Substitutions in an antibody Fv designed against ribonuclease VapC

The target is bacterial ribonuclease VapC: MNGNRYLLDTNAIIALLQGNSQLLQLLQNADWIGISIISQLEFLAFSGLSPSDIQVFQQFLQRVEVVSLMAGDTVLIQRIIQLRQQYRLKLPDAIVAAMAIQTNAKLVTADQEFAKVSPITVISW

The starting Fv, with its heavy chain (HC) and light chain (LC) each numbered sequentially, is: VH: QITLKESGPTLVKPTQTLTLTCTVSGFSVEFTVVNWIRQPPGKALEWLGVIIDEEFKYYNAAFMSRLTITKDNSKNQVVLTMNNMDPVDTATYYCAREGLSIFPDERFYWGQGTLVTVSS VL: DIQMTQSPSSLSASVGDRVTITCKASQDVSNYLAWYQQKPGKAPKLLIYDASNRATGVPDRFSGSGYGTDFTFTISSLQPEDIATYFCQQYYSSRRTFGQGTKLEIK

Predicted complex (target, then binder):
């Protein structure tokens, strides 16, 4: 059951941290909030981040679970490969989609590419 | 559209406590950076402080003994409290949003300001 | 605290002139520097952010440059509506600071 379980991709994180009130309302009733390690890396890799941007992101990280990709997680790895091949996803997108499935979470994203991935529930704003 | 509006008393007496409220619309204050800045008549801008949340606040050293900034996320408000006001504290007070650097057009939004006069 | 020193404190120039204002930080602020225009009775208006980027709707005659401690703001061809006070501000430190301002007048 993936009722109030949410995995946010990078564009959802950005919108939330810019003050998007629809996303805030969605997450206030969440049983679980997560992000992929890919999304953490993508955010911190933006050129031009200020010290206060990093502080805001670190406050956000205290409220969420960061889902890791471990070499020994053969089920997740196989799922990533399958999703990439079946839906012709870029590797970062396939990882995020696979993690949404593994964590039984709805994927919160503005990226239309995920609409074709039938095993996941996608929430946009 | 993003807006910020300062509200509170326009006249306070020396030694009194000033409370100003910044009410925002067009964004949620919960994860955003909000600054308070003032400008005495005819003088330079003075940064007072910044709040990200209750755990991460920074104040100008000259004011930190009498200055408190808080957020009320449910009302979408940021509150400035400044104790022991003096006539030299007469200024226009602004709140300003500091957004993420990757959205430069929305990075620095200022309220219109409110003039606070401190006199007997 | 990081002190921001603007030069000059005031400036008088003719329409069409190139105007240059400088801002010096007491410590390295990378490119985390903004330039504001303030007309009497109004809130400051952002012109330049991250030292060199124009905010949306800001005319091409306004520009900024610099990195670290030395920053320059330029109006390439002064217009009558550019009468204002100009401020630099660093946001590298959690304790933001402003320059003292430069009052620009038209001859």
């Amino acid at each position: 059951m993936n009722g109030n379980r949410y995995l946010l991709d990078t564009n959802a994180i950005i919108a939330l941290l810019q003050g998007n009130s629809q996303l805030l309302q969605l997450l206030q009733n969440a049983d679980w909030i997560g992000i992929s390690i890919i999304s953490q890396l993508e955010f911190l890799a933006f050129s031009g981040l200020s010290p206060s941007d990093i502080q805001v992101f670190q406050q956000f990280l205290q409220r969420v679970e960061v889902v890791s990709l471990m070499a020994g997680d053969t089920v997740l790895i196989q799922r990533i490969i399958q999703l990439r091949q079946q839906y012709r996803l870029k590797l970062p997108d396939a990882i995020v989609a696979a993690m949404a499935i593994q964590t039984n979470a709805k994927l919160v994203t503005a990226d239309q590419e995920f609409a074709k991935v039938s095993p996941i529930t996608v929430i946009s704003w | 559209q993003i807006t910020l509006k300062e509200s509170g008393p326009t006249l306070v007496k020396p030694t009194q406590t000033l409370t100003l409220t910044c009410t925002v619309s067009g964004f949620s204050v919960e994860f955003t950076v909000v600054n308070w800045i003032r400008q005495p008549p005819g003088k330079a801008l003075e940064w007072l402080g910044v709040i990200i949340d209750e755990e991460f606040k920074y104040y100008n050293a000259a004011f930190m003994s009498r200055l408190t900034i808080t957020k009320d996320n449910s009302k979408n408000q940021v509150v400035l409290t400044m104790n022991n006001m003096d006539p030299v504290d007469t200024a226009t007070y602004y709140c300003a949003r500091e957004g993420l650097s990757i959205f430069p057009d929305e990075r620095f939004y200022w309220g219109q300001g409110t003039l606070v006069t401190v006199s007997s | 605290d990081i002190q921001m020193t603007q030069s000059p404190s005031s400036l008088s120039a003719s329409v069409g002139d190139r105007v240059t204002i400088t801002c010096k930080a007491s410590q390295d602020v990378s490119n985390y520097l903004a330039w504001y225009q303030q007309k009497p009775g109004k809130a400051p208006k952002l012109l330049i952010y991250d030292a060199s980027n124009r905010a949306t709707g800001v005319p091409d005659r306004f520009s900024g440059s610099g990195y670290g401690t030395d920053f320059t703001f330029t109006i390439s061809s002064l217009q009558p509506e550019d009468i204002a006070t100009y401020f630099c501000q660093q946001y590298y430190s959690s304790r933001r600071t402003f320059g003292q301002g430069t009052k620009l007048e038209i001859k």

All structures and outcomes below are computed predictions that have not been checked by experiment.

Trial 1 makes HC F31→D + HC S101→L. HC F31, in CDR-H1, rests against target L16, L17, F60 and R63, while HC S101, in CDR-H3, hydrogen-bonds to target D53 and the G48 backbone. Carrying both substitutions, the Fv is predicted to bind worse than the parent, here the starting design, which is retained. The variant has no reliable pose, but a charge in a largely hydrophobic patch and added bulk at HC 101 are both plausible costs.

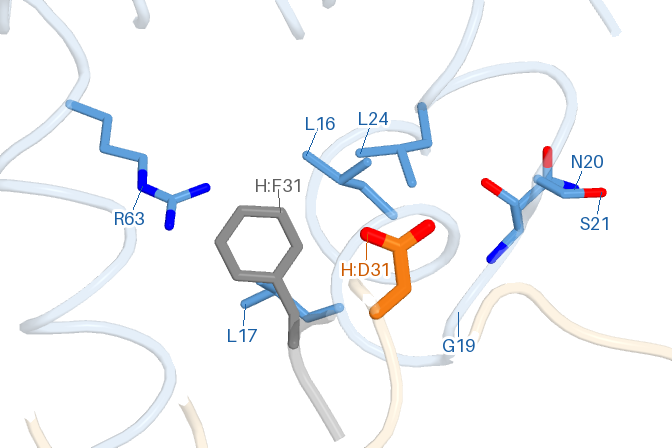
HC F31→D is overlaid on the parent's pose near target L16, L17, L24 and R63, with the old side chain gray, the new one orange and target residues blue. In every panel, a dashed line is a polar contact in that particular model; a bond that most other predictions lack is treated as absent in the text.

Trial 2 makes HC I52→L + HC D53→H in CDR-H2, where the isoleucine touches target Q55 and V56 and the aspartate touches target Q59. The pair leaves the modelled interaction about as strong as before and is not adopted. HC L52 keeps the same partners and HC H53 adds a hydrogen bond to target Q59. The loss of contact between HC S28 and target G19 may offset this gain.

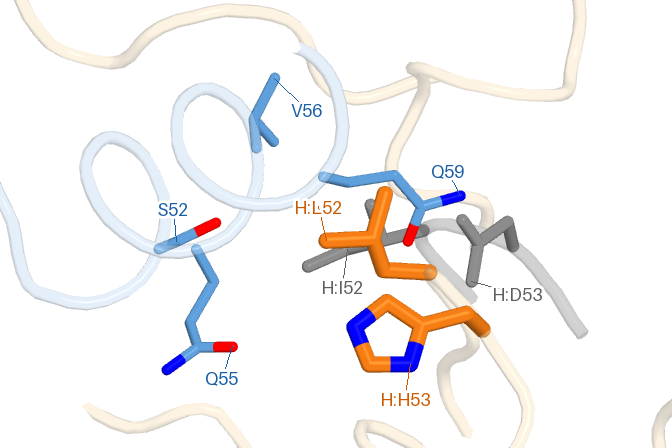
HC I52→L + HC D53→H is shown with target S52, Q55, V56 and Q59.

Trial 3 makes HC F31→E + HC I102→L, replacing the ring beside target L16, L17 and F60 and a CDR-H3 side chain that meets target I14 and F46. Predicted binding deteriorates, and the parent stays. The variant cannot be placed with confidence. A carboxylate at HC 31 is again suspect, although its effect is not separable from that of the leucine.

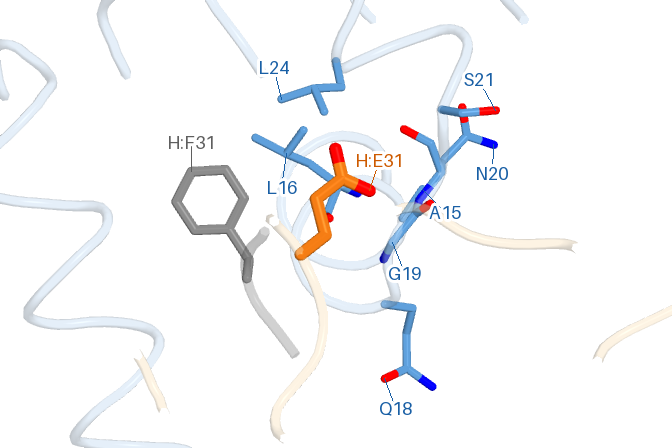
HC F31→E is overlaid on the parent's pose near target L16, G19, S21 and L24.

Trial 4 makes LC Y32→L in CDR-L1. The tyrosine lies along target L49, S50 and P51 and hydrogen-bonds to the L49 backbone. Following this substitution, the complex shows impaired binding in the model, and the parent is kept. No dependable pose emerges, but a branched leucine may cover this target loop less well than a flat ring.

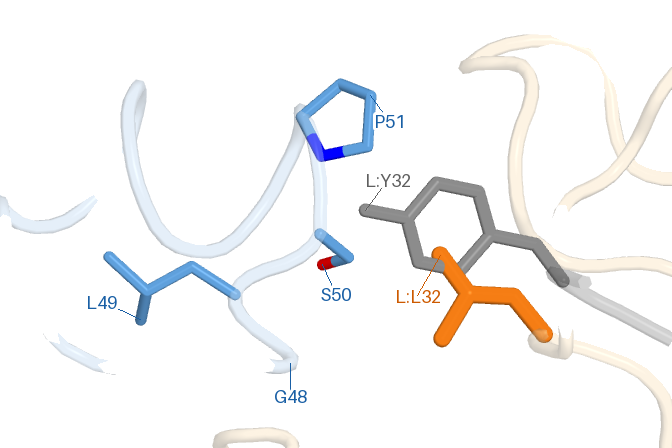
LC Y32→L is shown with target G48, L49, S50 and P51.

Trial 5 makes HC F103→V + LC N31→K. HC F103, in CDR-H3, contacts target I14 and Q18, whereas LC N31, in CDR-L1, has no stable partner. With these substitutions, the Fv is predicted to bind far better, and it becomes the parent. HC V103 retains only target Q18 and LC K31 grazes target G48, but HC I102 now also reaches target F43 and L49. The smaller valine may let its neighbor settle into that hydrophobic patch, though neither substitution is tested alone.

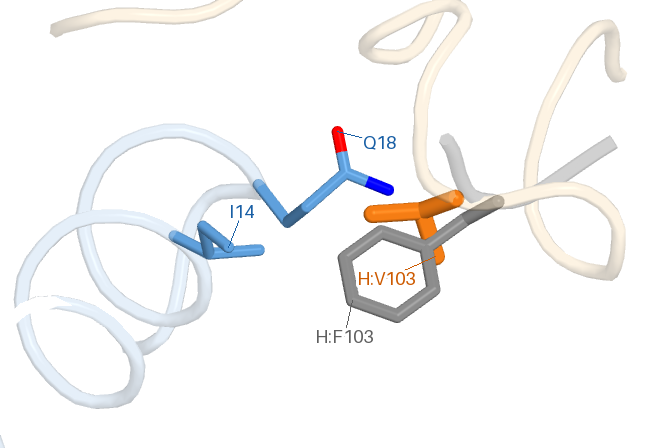
HC F103→V is shown with target I14 and Q18.

Trial 6 makes HC T32→D + HC Y58→R. The CDR-H1 threonine lightly brushes target L17, Q18 and G19, and the CDR-H2 tyrosine hydrogen-bonds to target Q55. The pair greatly weakens the predicted interaction and is discarded. Without a trustworthy pose the cause is uncertain, but partial burial of a new charge or loss of the tyrosine's bond could contribute.

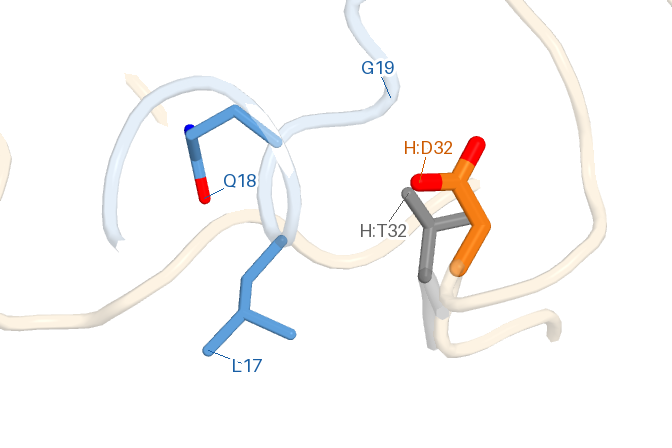
HC T32→D is shown with target L17, Q18 and G19.

Trial 7 makes HC F56→L in CDR-H2, where the ring lies against target Q55 and Q59. Computed binding improves, and the variant becomes the parent. Leucine keeps both contacts, and HC D53 gains a salt bridge to target R63. The two glutamines apparently need no aromatic partner here, and a smaller side chain may allow the nearby charges to pair.

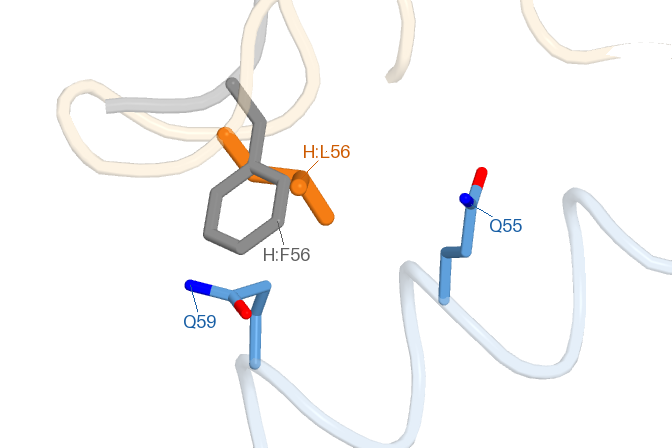
HC F56→L is shown with target Q55 and Q59.

Trial 8 makes HC F31→W + HC Y58→Q. In the parent, the phenylalanine contacts target L16, L17, L24, F60 and R63, and the tyrosine bonds to target Q55. The resulting complex shows severely impaired binding in the prediction, so the parent stands. HC W31 keeps every partner except target L24, HC Q58 makes no lasting contact, and HC I52 loses target Q55. Tryptophan may be too large for its site, glutamine too short to reach, or both.

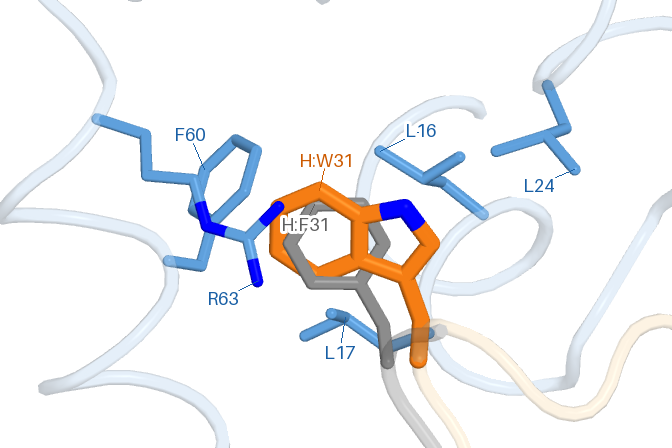
HC F31→W is shown with target L16, L17, L24, F60 and R63.

Trial 9 makes HC V33→A + HC I102→F. The CDR-H1 valine only skims target S52 and V56, while the isoleucine sits among target I14, F43, F46 and L49. Carrying this pair, the Fv is expected to bind far worse than the parent and is set aside. HC A33 has no steady contact. HC F102 adds target G48 and D53, but HC I52 loses target Q55 and HC L100 loses target V56. The larger ring may gain its contacts at the expense of the fit elsewhere.

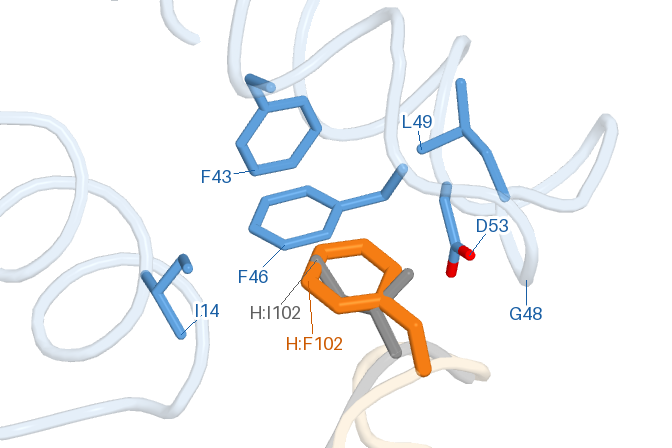
HC I102→F is shown with target I14, F43, F46, G48, L49 and D53.

Trial 10 makes HC F31→M + HC V103→E, changing the ring between target L16, L17, L24, F60 and R63 and the valine beside target Q18. Together they sharply weaken the modelled interaction and are not kept. HC M31 holds only target L16 and L17, and HC E103 touches target I14 and Q18. Methionine probably fills the site less fully than a ring, and a charge next to target I14 may add a penalty.

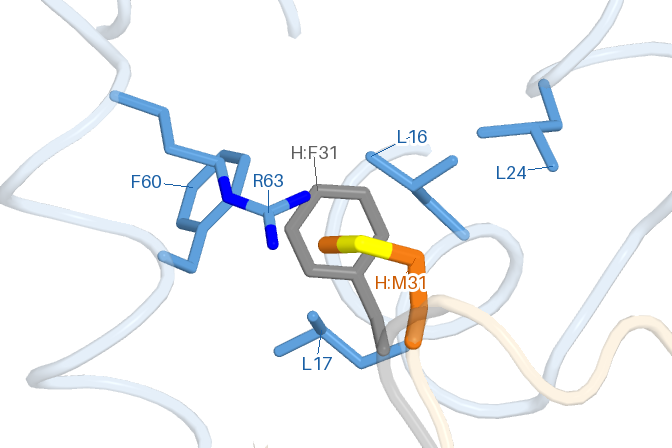
HC F31→M is shown with target L16, L17, L24, F60 and R63.

Trial 11 makes HC S28→W + HC S101→H. HC S28, in CDR-H1, hydrogen-bonds to target G19 and S21, and HC S101 to target G48, S50 and D53. Predicted binding deteriorates greatly, leaving the parent in place. HC W28 trades its bonds for contact with target L24 and Q28, while HC F31 loses target L16 and L24. HC H101 lies against target S50 and D53, with only its backbone bond to D53 surviving. Either site may be too tight for a large ring.

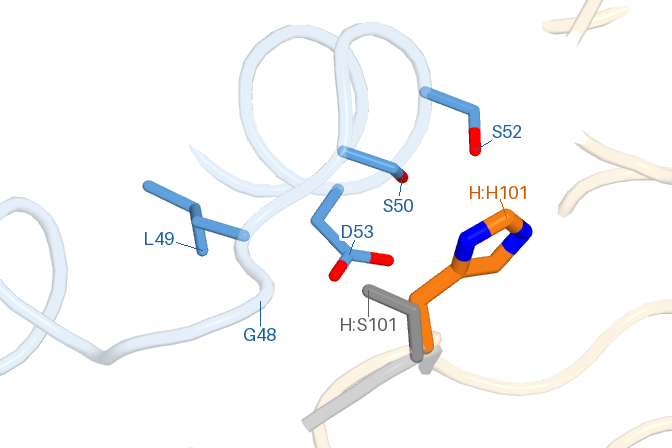
HC S101→H is shown with target G48, L49, S50, S52 and D53.

Trial 12 makes HC S101→A + LC Y32→F, removing a hydroxyl from each residue. The serine bonds to target G48, S50 and D53, and the tyrosine bonds to the target L49 backbone and touches S50 and P51. Following these substitutions, the complex shows improved computed binding, and the variant becomes the parent. HC A101 keeps only the backbone bond to target D53, and LC F32 rests on target S50. These contacts do not explain the gain, though the lost hydrogen bonds may not have repaid the cost of stripping water from the hydroxyls.

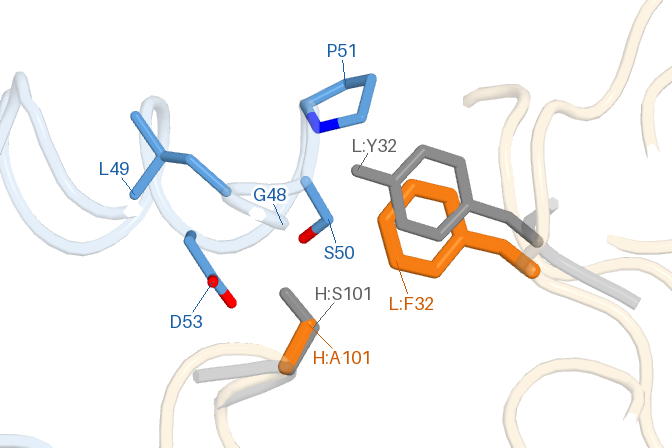
HC S101→A + LC Y32→F is shown with target G48, L49, S50, P51 and D53.

Trial 13 makes HC S28→H + HC I52→T. The serine bonds to target G19 and S21, and the isoleucine covers target Q55 and V56. With both changes, the Fv is predicted to bind far worse than the parent and is dropped. HC H28 keeps the backbone bond to target G19 and touches target L24 but loses S21. HC T52 scarcely reaches target V56, and LC R96 loses its bond to target S52. Bulk at HC 28 and reduced nonpolar contact at HC 52 are both possible causes.

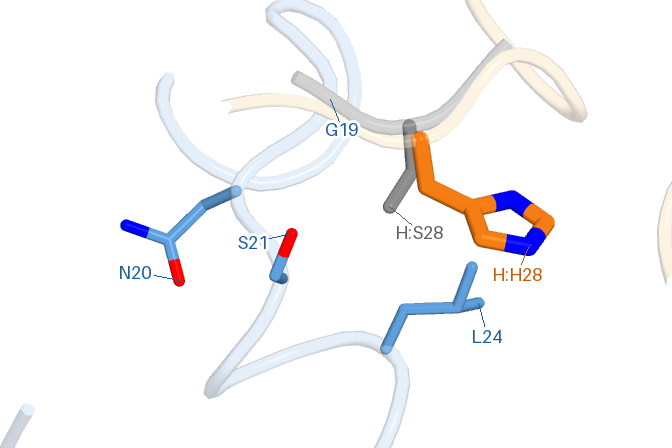
HC S28→H is shown with target G19, N20, S21 and L24.

Trial 14 makes HC I52→P + HC R97→N, replacing the same isoleucine and a CDR-H3 arginine that hydrogen-bonds to the target Q18 backbone. The pair weakens the predicted interaction by a wide margin and is rejected. The pose is unresolved, but proline could distort CDR-H2, and asparagine is probably too short to preserve the arginine's bond.

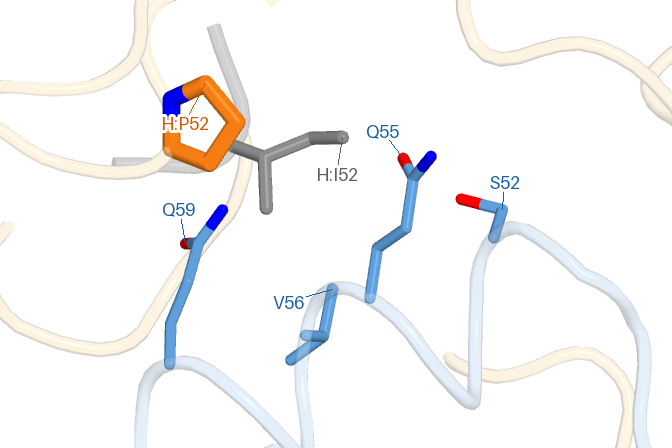
HC I52→P is shown with target S52, Q55, V56 and Q59.

Trial 15 makes HC F31→Y + LC S94→D. The phenylalanine contacts target L16, L17, L24, F60 and R63, and the CDR-L3 serine is in marginal contact with target Q55. Modelled binding remains comparable, and the parent is retained. HC Y31 preserves all of the ring's contacts, and LC D94 hydrogen-bonds to target Q55. The site seems to accept a ring of similar size, although opposing effects could cancel.

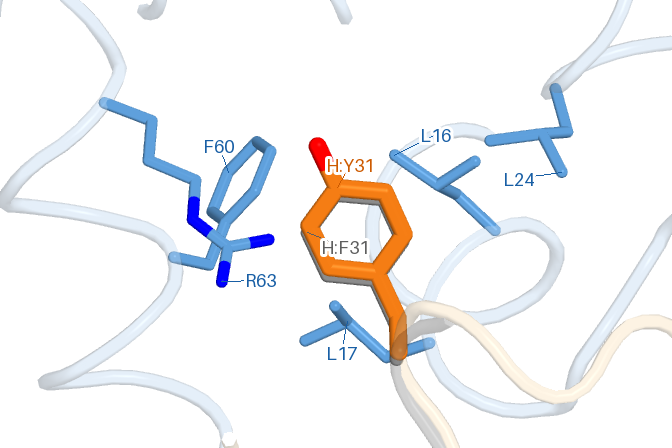
HC F31→Y is shown with target L16, L17, L24, F60 and R63.

The best design is that of trial 12, which is predicted to bind far better than the start. It carries HC F56→L + HC S101→A + HC F103→V + LC N31→K + LC Y32→F, and its sequence is: VH: QITLKESGPTLVKPTQTLTLTCTVSGFSVEFTVVNWIRQPPGKALEWLGVIIDEELKYYNAAFMSRLTITKDNSKNQVVLTMNNMDPVDTATYYCAREGLAIVPDERFYWGQGTLVTVSS VL: DIQMTQSPSSLSASVGDRVTITCKASQDVSKFLAWYQQKPGKAPKLLIYDASNRATGVPDRFSGSGYGTDFTFTISSLQPEDIATYFCQQYYSSRRTFGQGTKLEIK

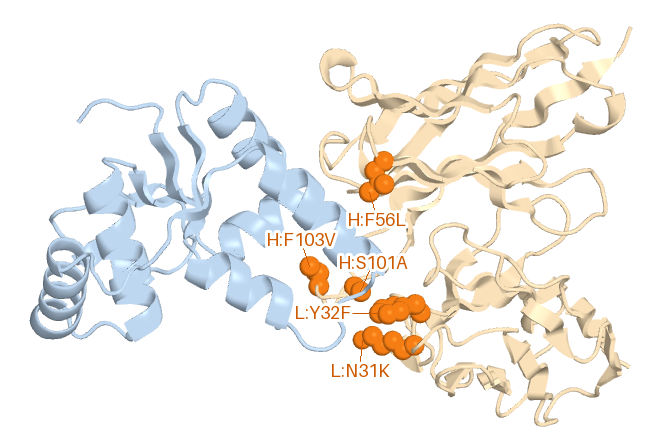
The whole final complex is shown with the target pale blue, the Fv pale orange and the side chains that differ from the start as orange spheres.

Against this target, the predictions favor two closely fitted hydrophobic anchors: phenylalanine, or perhaps tyrosine, at HC 31 against target L16, L17, L24 and F60, and isoleucine at HC 102 against target I14, F43, F46 and L49. HC L100, which is never varied, adds contact with target L17 and V56. Along the target helix bearing Q55, V56 and Q59, they favor aliphatic residues at HC 52 and HC 56, with HC Y58 bonded to target Q55 and HC D53 paired with target R63. The preferred design also has small side chains at HC 28, HC 101 and HC 103, an aromatic ring at LC 32, and hydrogen bonds from HC R97 and LC R96 to target Q18 and S52, respectively.

The predictions disfavor variants with acidic residues at HC 31, HC 32 or HC 103, larger side chains at HC 28, HC 101 or HC 102, tryptophan or methionine at HC 31, or threonine or proline at HC 52. These all come from paired substitutions, so individual assignments are tentative. Overall, a compact fit appears to count for more than extra bulk or additional hydrogen bonds.